Q: What chemical problem does this site pose for a binder?

A: The target is 6,7-dimethyl-8-ribityllumazine synthase from Lawsonia intracellularis. The site, mostly helical, mixes exposed hydrophobic side chains with acidic and basic ones, so a partner has to cover greasy surface without stranding the charges beside it. All structures and binding outcomes here are computed predictions rather than measurements.

Q: The target sequence is: MGQLNVIEGHYDASGLRFAILASRFNDFVVDRLISGSIDCILRHGGTKENITIVRVAGAMELPLVCKKLSLTSKFDGIIILGAIIRGSTPHFDYVASEATKGVVNVSLQTDVPIGFGVLTTDTIEQAIERAGSKAGNKGSDATLAVLESIRVIQKIS

The starting design, an 87-residue minibinder, is: MDIFELLMNEDISDDELAEYFAEHFSLEELYEIIVALAEEVKESDNSNAKEMVEALENLLERWERGEFDERSVFILIFVMRYFLKNQ

Predicted complex (target, then binder):
């Protein structure tokens, strides 16, 4: 194979500005996803002063507000958080699909990396397990992906 | 050590607090905590009360089947901390 040209990112959050856009539906889970995202940023050298929390009612509101945030040019990365749990969310399949498609569409229209930390689970316990620990927190995972993407994009010239 | 103070301390992870509870409370004490918390949540006006009660009742079912484990303690801590912080 030989030596290849490889562009790799890193997870240094210092100097970066973030928006955390989080839906309020199923807040007992989403609140912990927010905490995981903040913790991830801080553990990687970020500061609370460079984090902006934006709340919306539900997952259906995420794409529009995400687009507005990306257009401000105030943020180096945007983390999208929410929880869609079968049985507690009317029209589960529709909400999960449309929120995902909407955010992906916004991400293709902007130069701002967007991390998708919206849980879609069949049970409350599954959502809790994906939101509750440092190692198993979807908010943290989505944030880490944003940190890496920012640094990969910076190296593309 | 003040249990309420521990539950409200955001520097302590749910995993760490679950380990603490598993070490310092008997299974019978944990059962009584679950029952008490479920009653408090049922009587609250928290918008997530239904979901929290469902999670707690599932823990009681796991207890009845002899399947209460450290994951069960973790779920208890998660629900308890959210409820206490969002009263």
């Amino acid at each position: 194979m030989g030596q290849l040209n490889v562009i790799e990112g890193h997870y240094d959050a210092s100097g970066l500005r973030f928006a955390i856009l989080a839906s309020r539906f199923n807040d007992f889970v989403v609140d912990r996803l927010i905490s995981g995202s903040i913790d991830c940023i801080l553990r990687h050298g970020g500061t609370k002063e460079n984090i902006t929390i934006v709340r919306v009612a539900g997952a259906m509101e995420l794409p529009l507000v995400c687009k507005k945030l990306s257009l401000t040019s105030k943020f180096d990365g945007i983390i999208i958080l929410g929880a869609i749990i079968r049985g507690s969310t009317p029209h589960f399949d529709y909400v999960a699909s449309e929120a995902t498609k909407g955010v992906v569409n916004v991400s293709l229209q902007t130069d701002v990396p967007i991390g998708f930390g919206v849980l879609t689970t069949d049970t409350i316990e599954q959502a809790i397990e994906r939101a509750g620990s440092k190692a198993g927190n979807k908010g943290s995972d989505a944030t880490l992906a944003v940190l890496e993407s920012i640094r990969v994009i910076q190296k593309i010239s | 050590m003040d249990i309420f103070e521990l539950l409200m301390n955001e520097d302590i992870s749910d995993d760490e607090l679950a380990e603490y509870f598993a070490e310092h409370f008997s299974l019978e004490e944990l059962y009584e905590i679950i029952v008490a918390l479920a009653e408090e949540v049922k009587e609250s006006d928290n918008s997530n009360a239904k979901e929290m009660v469902e999670a707690l009742e599932n823990l009681l079912e796991r207890w009845e089947r002899g399947e209460f484990d450290e994951r069960s303690v973790f779920i208890l801590i998660f629900v308890m901390r959210y409820f206490l912080k969002n009263q």

How do they meet?

A: The binder's helix 5 lays F74, I75, F78 and Y82 across a patch that includes the target's F28 and I128. Around it, binder D14 forms a salt bridge with target R32, and binder R71 with target E129. Binder N58 and Y82 hydrogen-bond to target E125 and D27, respectively.

Q: Each step makes substitutions in the best design so far. What does D15E+E51K+F78Y do to the interaction with the target?

A: Nothing notable; the predicted interaction holds. Binder E15 trades target S133 for a hydrogen bond to the K134 backbone, and binder K51 leaves target F28 and S88 for N26 while keeping I124. Binder Y78 adds a hydrogen bond to the target's F28 backbone, but binder Y82 loses its bond to D27. Gains and losses may cancel, and the starting design stays.

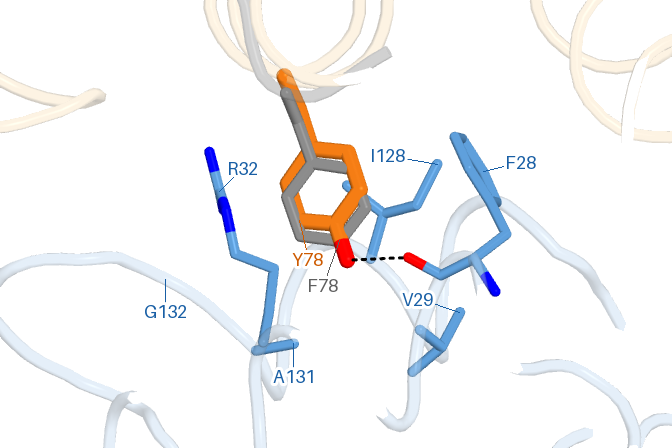
F78Y near target F28, R32 and I128, with the old side chain gray, the new one orange and target residues blue. In every panel, a dashed line is a polar contact in that particular model; a bond that most other predictions lack is treated as absent in the text.

Q: Which direction does the affinity move with R81Y?

A: Downward, in the prediction. Binder position 81, in helix 5, only grazes target R32 as either arginine or tyrosine. Binder D15 also slips off target S133, but the contacts offer no clear explanation.

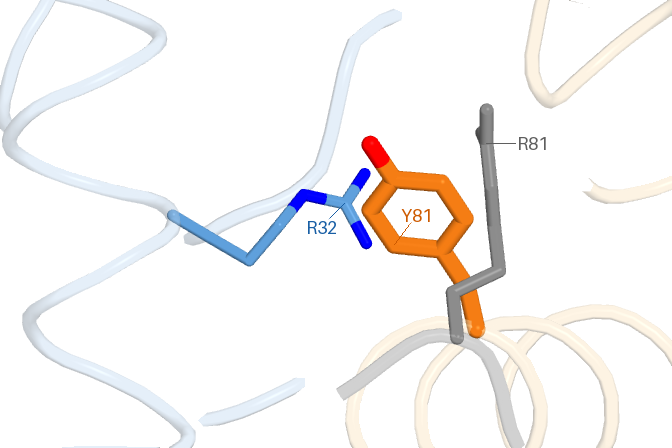
R81Y beside target R32.

Q: Is the R71S variant a weaker or stronger partner?

A: Apparently neither, as modelled. The short serine gives up the salt bridge to target E129, while binder M52 picks up target F28. The bridge seems dispensable, perhaps because water competes well for such charges. With no gain, R71 stays.

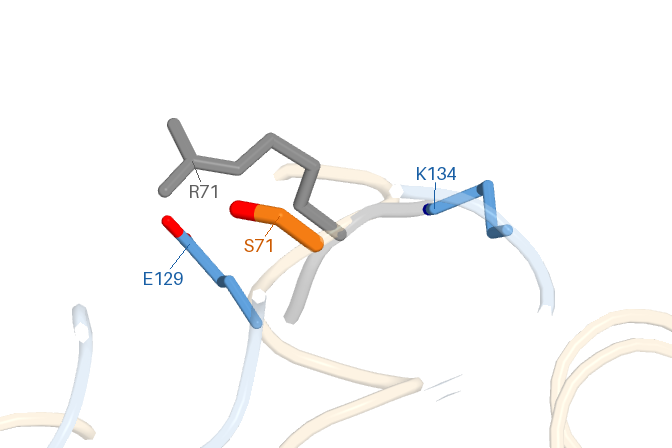
R71S with target E129 and K134.

Q: In what direction, if any, would D14L+F78Y+Y82F move binding?

A: Sharply downward, by prediction, with no reliable bound arrangement. Leucine cannot keep binder D14's salt bridge to target R32, and phenylalanine lacks the hydroxyl that binder Y82 offers target D27. Since F78Y appeared earlier without a net cost, those polar losses are the likelier suspects, though neither is isolated.

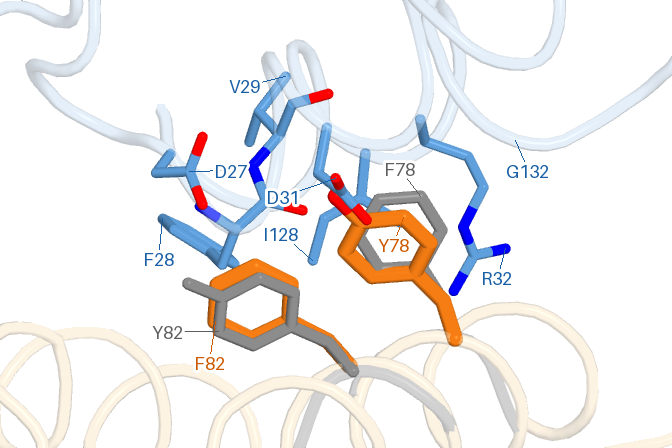
F78Y and Y82F laid onto the earlier design's pose, near target D27, F28, R32 and I128.

Q: Would N58D+F78H+Y82W disrupt binding?

A: Yes, predicted binding is severely disrupted, and the complex cannot be placed with confidence. Binder N58, in helix 4, hydrogen-bonded to target E125, which an aspartate could repel. Histidine at 78 brings polarity to the hydrophobic patch, and tryptophan at 82 replaces the hydroxyl with bulk. Any of these could be responsible.

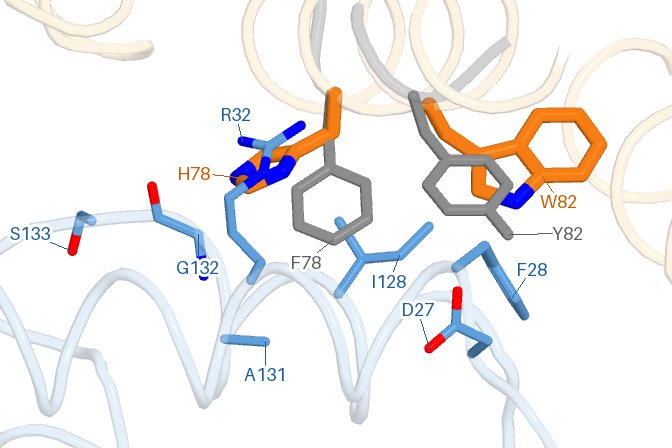
F78H and Y82W laid onto the earlier design's pose, near target D27, F28, R32 and I128.

Q: How does E54D look for binding?

A: Poor; computed binding deteriorates. Binder E54, in helix 4, rests against target I124, whereas aspartate, one methylene shorter, hardly reaches it. The charge is unchanged, so reach probably matters, and aspartate is also less comfortable in a helix.

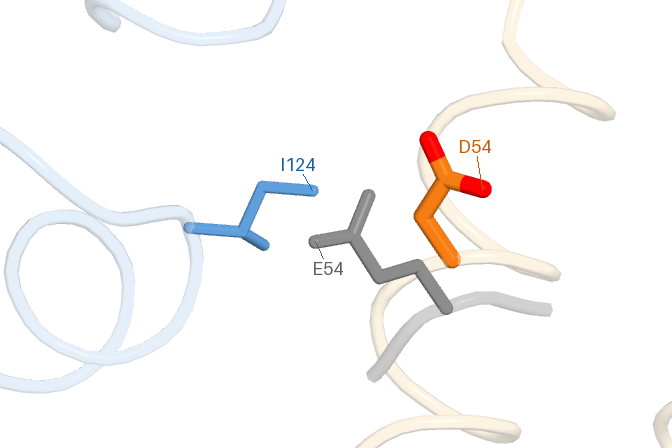
E54D beside target I124.

Q: What does R81E+Y82R do to the interaction?

A: It greatly loosens the predicted interaction, leaving no dependable model of the complex. Binder Y82 had covered target F28 and D31 while bonding to D27. Arginine might seem suited to those acids, but it gives up the ring and brings positive charge near target R32. The share owed to R81E is unclear.

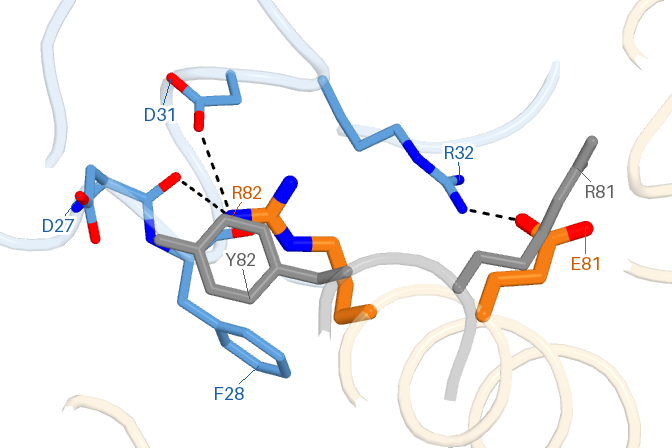
Y82R and R81E with target D27, F28, D31 and R32.

Q: Which way does the affinity go with E51Y+F74E+Y82E?

A: Far downward, in the prediction, and the binder's placement becomes uncertain. Glutamates replace the binder rings that met target I128 and F28, and the one at 82 would face the acidic D27 and D31. Tyrosine also adds bulk at 51, beside target F28. Misplaced charge is a plausible cause, but the effects cannot be separated.

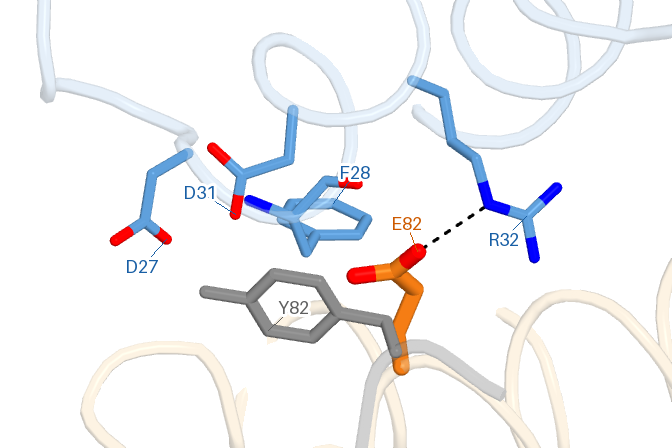
Y82E with target D27, F28, D31 and R32.

Q: Is the R81E+Y82V variant a weaker or stronger partner?

A: Weaker, the prediction suggests. Binder E81 gains a salt bridge to target R32, and binder V82 touches F28 and R32, but the tyrosine's contacts with D27 and D31 are gone. The new bridge seems not to compensate. This variant differs from R81E+Y82R only at 82, so valine appears better tolerated there than arginine.

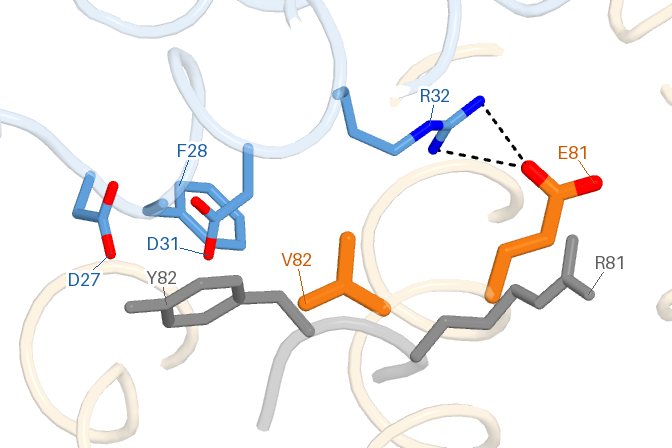
Y82V and R81E with target D27, F28, D31 and R32.

Q: Where, if anywhere, would N48L+E54Q+Y82F move binding?

A: Steeply downward, as computed. Binder L48, in a loop, still meets target F28, but binder Q54 loses hold of I124. Binder F82 keeps F28 while losing D31 and the hydrogen bond to D27. A ring alone may be insufficient at 82, though the other substitutions could share the blame.

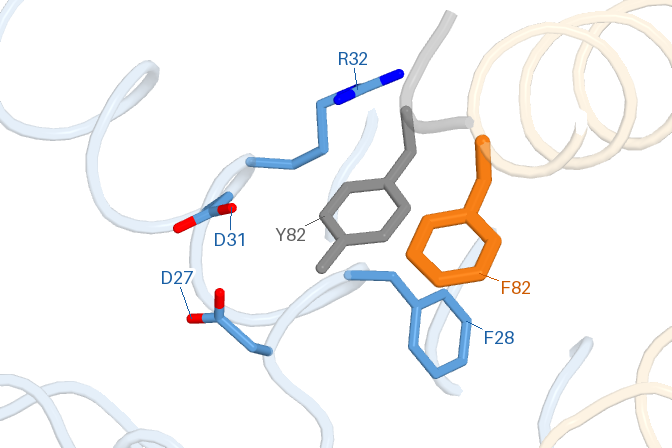
Y82F near target D27, F28, D31 and R32.

Q: Would E61A+I75Y disrupt binding?

A: No, it enhances predicted binding, and this becomes the best design so far. Binder Y75 keeps the isoleucine's contacts with target E125 and I128 and extends to E129, forming a hydrogen bond. Tyrosine suits such a border, with a ring for the hydrophobic side chain and a hydroxyl for the acid. Binder N48 also gains a hydrogen bond to the target's F28 backbone. Position 61, in helix 4, has no lasting target contact either way, so I75Y is the likelier contributor, though it is not tested alone.

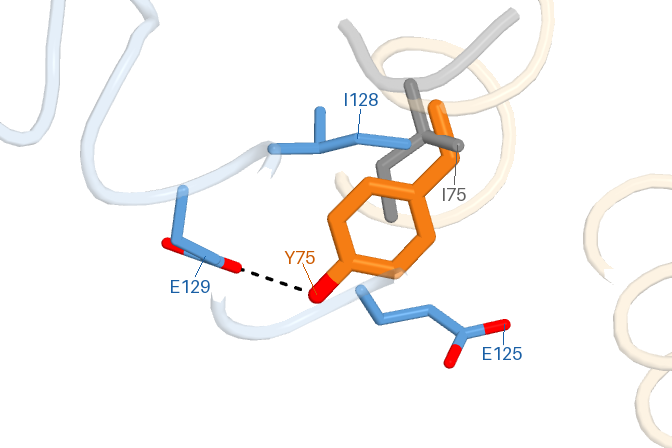
I75Y with target E125, I128 and E129.

Q: How does E54Q+N58S+Y75I look for binding?

A: Unfavorable; predicted binding declines. Binder Q54 still meets target I124 and binder S58 still bonds to E125, but isoleucine at 75 gives up E129. That supports the tyrosine's value without proving it, and Y75 stays.

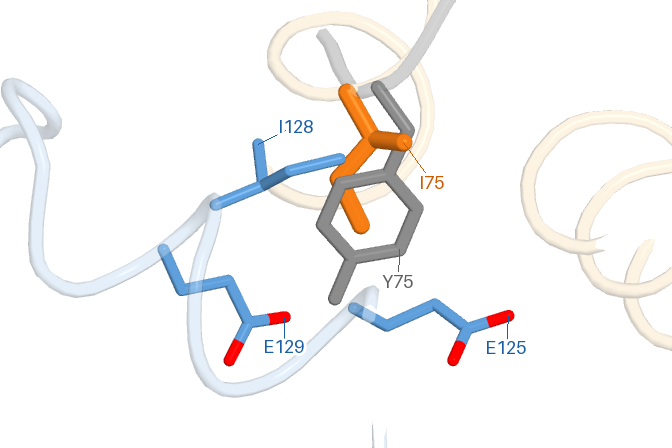
Y75I with target E125, I128 and E129.

Q: What does E51W+F74H do to the interaction?

A: It loosens the predicted interaction drastically, and no trustworthy bound structure emerges. Tryptophan may crowd target F28, which binder E51 lay against. Histidine is smaller and more polar than binder F74, and may cover target I128 less well. Either or both could matter.

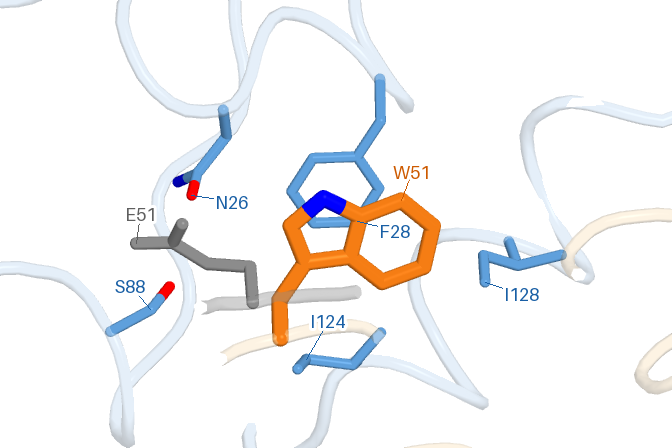
E51W among target N26, F28, S88, I124 and I128.

Q: Which direction does the affinity move with D15E+F78T+R81E?

A: Far downward, by prediction, with the docking left unresolved. Binder F78 spanned target F28, V29, R32, I128 and A131, an area threonine is too small to fill. Glutamate at 81 ought to relieve the repulsion between binder R81 and target R32, and D15E appeared earlier without a net cost. Losing the ring is therefore the most plausible cause.

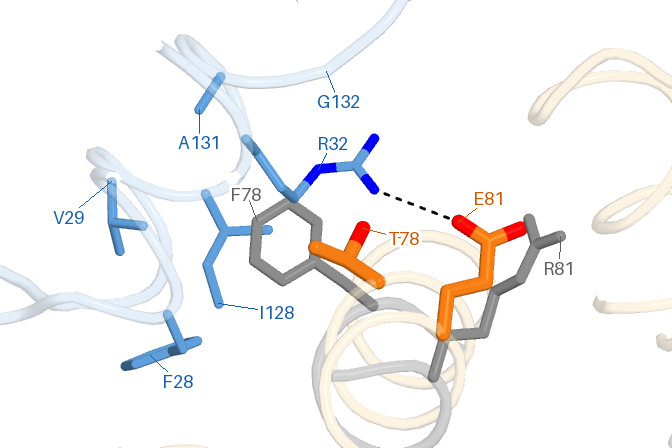
F78T and R81E near target F28, V29, R32 and I128.

Q: Is the N48Q variant a weaker or stronger partner?

A: Stronger, it appears from the prediction, and Q48 joins the best design so far. Like the asparagine it replaces, it lies against target N26, D27 and F28 and hydrogen-bonds to the backbone of D27 and F28. Binder F74 newly touches target E129. The longer side chain may bond with less strain, but the contacts do not show why it helps.

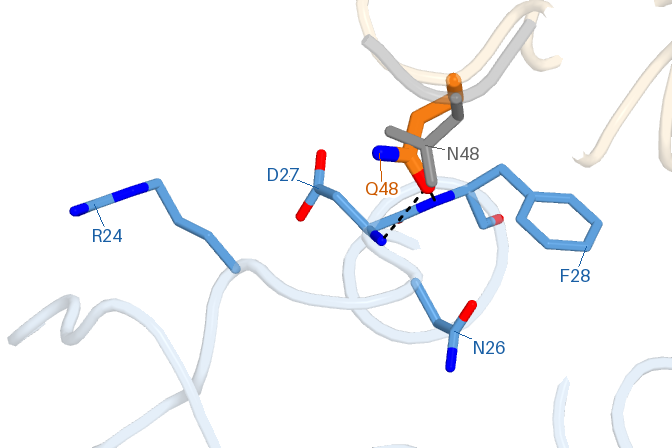
N48Q with target R24, N26, D27 and F28.

Q: In what direction, if any, would D15Q move binding?

A: Downward, as modelled. Binder D15, in helix 2, only brushes target G132, S133 and K134, and glutamine keeps no stable contact. Removing a negative charge near K134 may cost some attraction, although such faint contacts make that tentative. D15 stays.

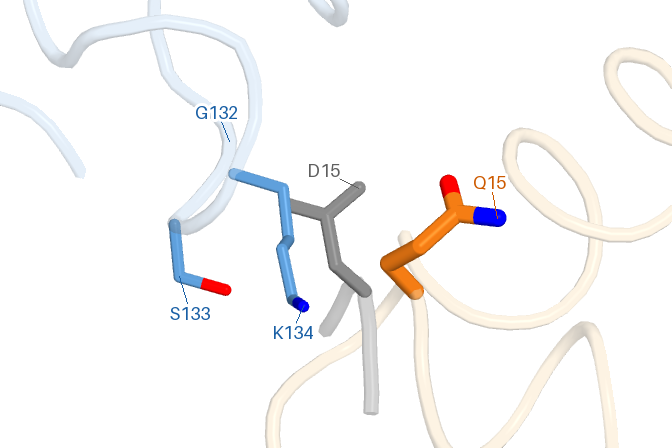
D15Q near target G132, S133 and K134.

Q: Would E51Q+M52L+R65K disrupt binding?

A: No, predicted binding improves, and all three helix 4 substitutions are carried forward. Binder Q51 stays against target F28 and adds a hydrogen bond to N26, for which its amide can donate as well as accept. Binder L52 meets F28 as methionine did, and position 65 makes no sustained target contact. The new bond is an appealing explanation, but no substitution is isolated.

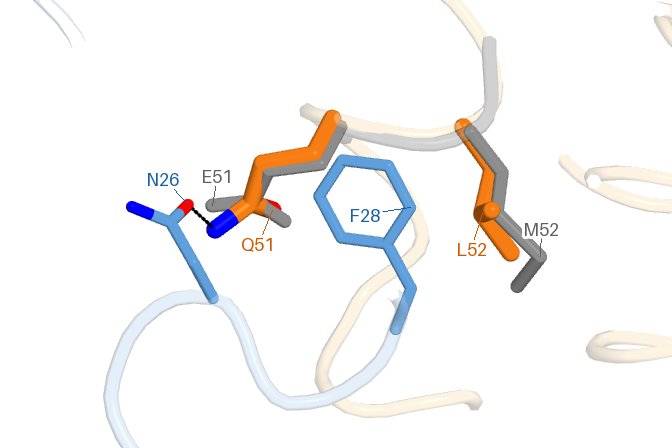
E51Q and M52L with target N26 and F28.

Q: Which design is best overall?

A: The one carrying N48Q+E51Q+M52L+E61A+R65K+I75Y. Its interface is confidently modelled, and it is predicted to bind far better than the start.

Its sequence is: MDIFELLMNEDISDDELAEYFAEHFSLEELYEIIVALAEEVKESDNSQAKQLVEALENLLARWEKGEFDERSVFYLIFVMRYFLKNQ

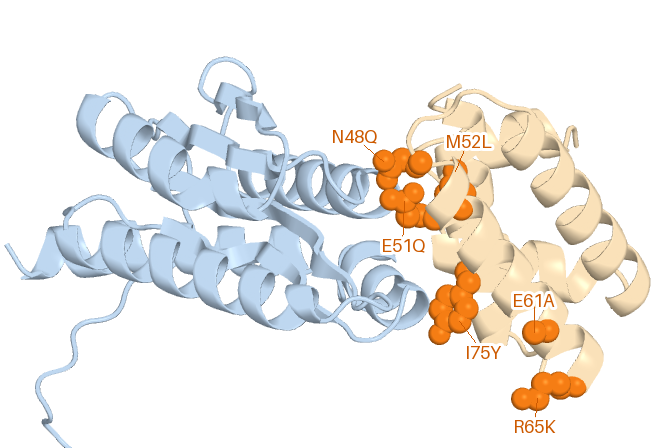
The whole final complex, with the target pale blue, the binder pale orange and side chains that differ from the start as orange spheres.

Q: What does this target want from a binder?

A: The predictions favor aromatic side chains along binder helix 5: F74 over target I128, F78 between F28 and I128, and tyrosines at 75 and 82, whose hydroxyls reach target E129 and D27. Every variant replacing Y82 fares worse, although each carries other substitutions.

Around target N26 and F28, they favor glutamines at binder 48 and 51 for hydrogen bonding, with a hydrophobic residue at 52. Binder E54 supplies the reach to target I124, and N58 bonds to E125. The acids at binder 14 and 15 seem worth keeping near target R32 and K134, while the R71 salt bridge looks optional.

They disfavor shortening E54, neutralizing D15 and placing tyrosine at 81. On the less certain evidence of combined substitutions, they also argue against small or polar replacements for F74 and F78, bulky rings at 51 and either charge at 82.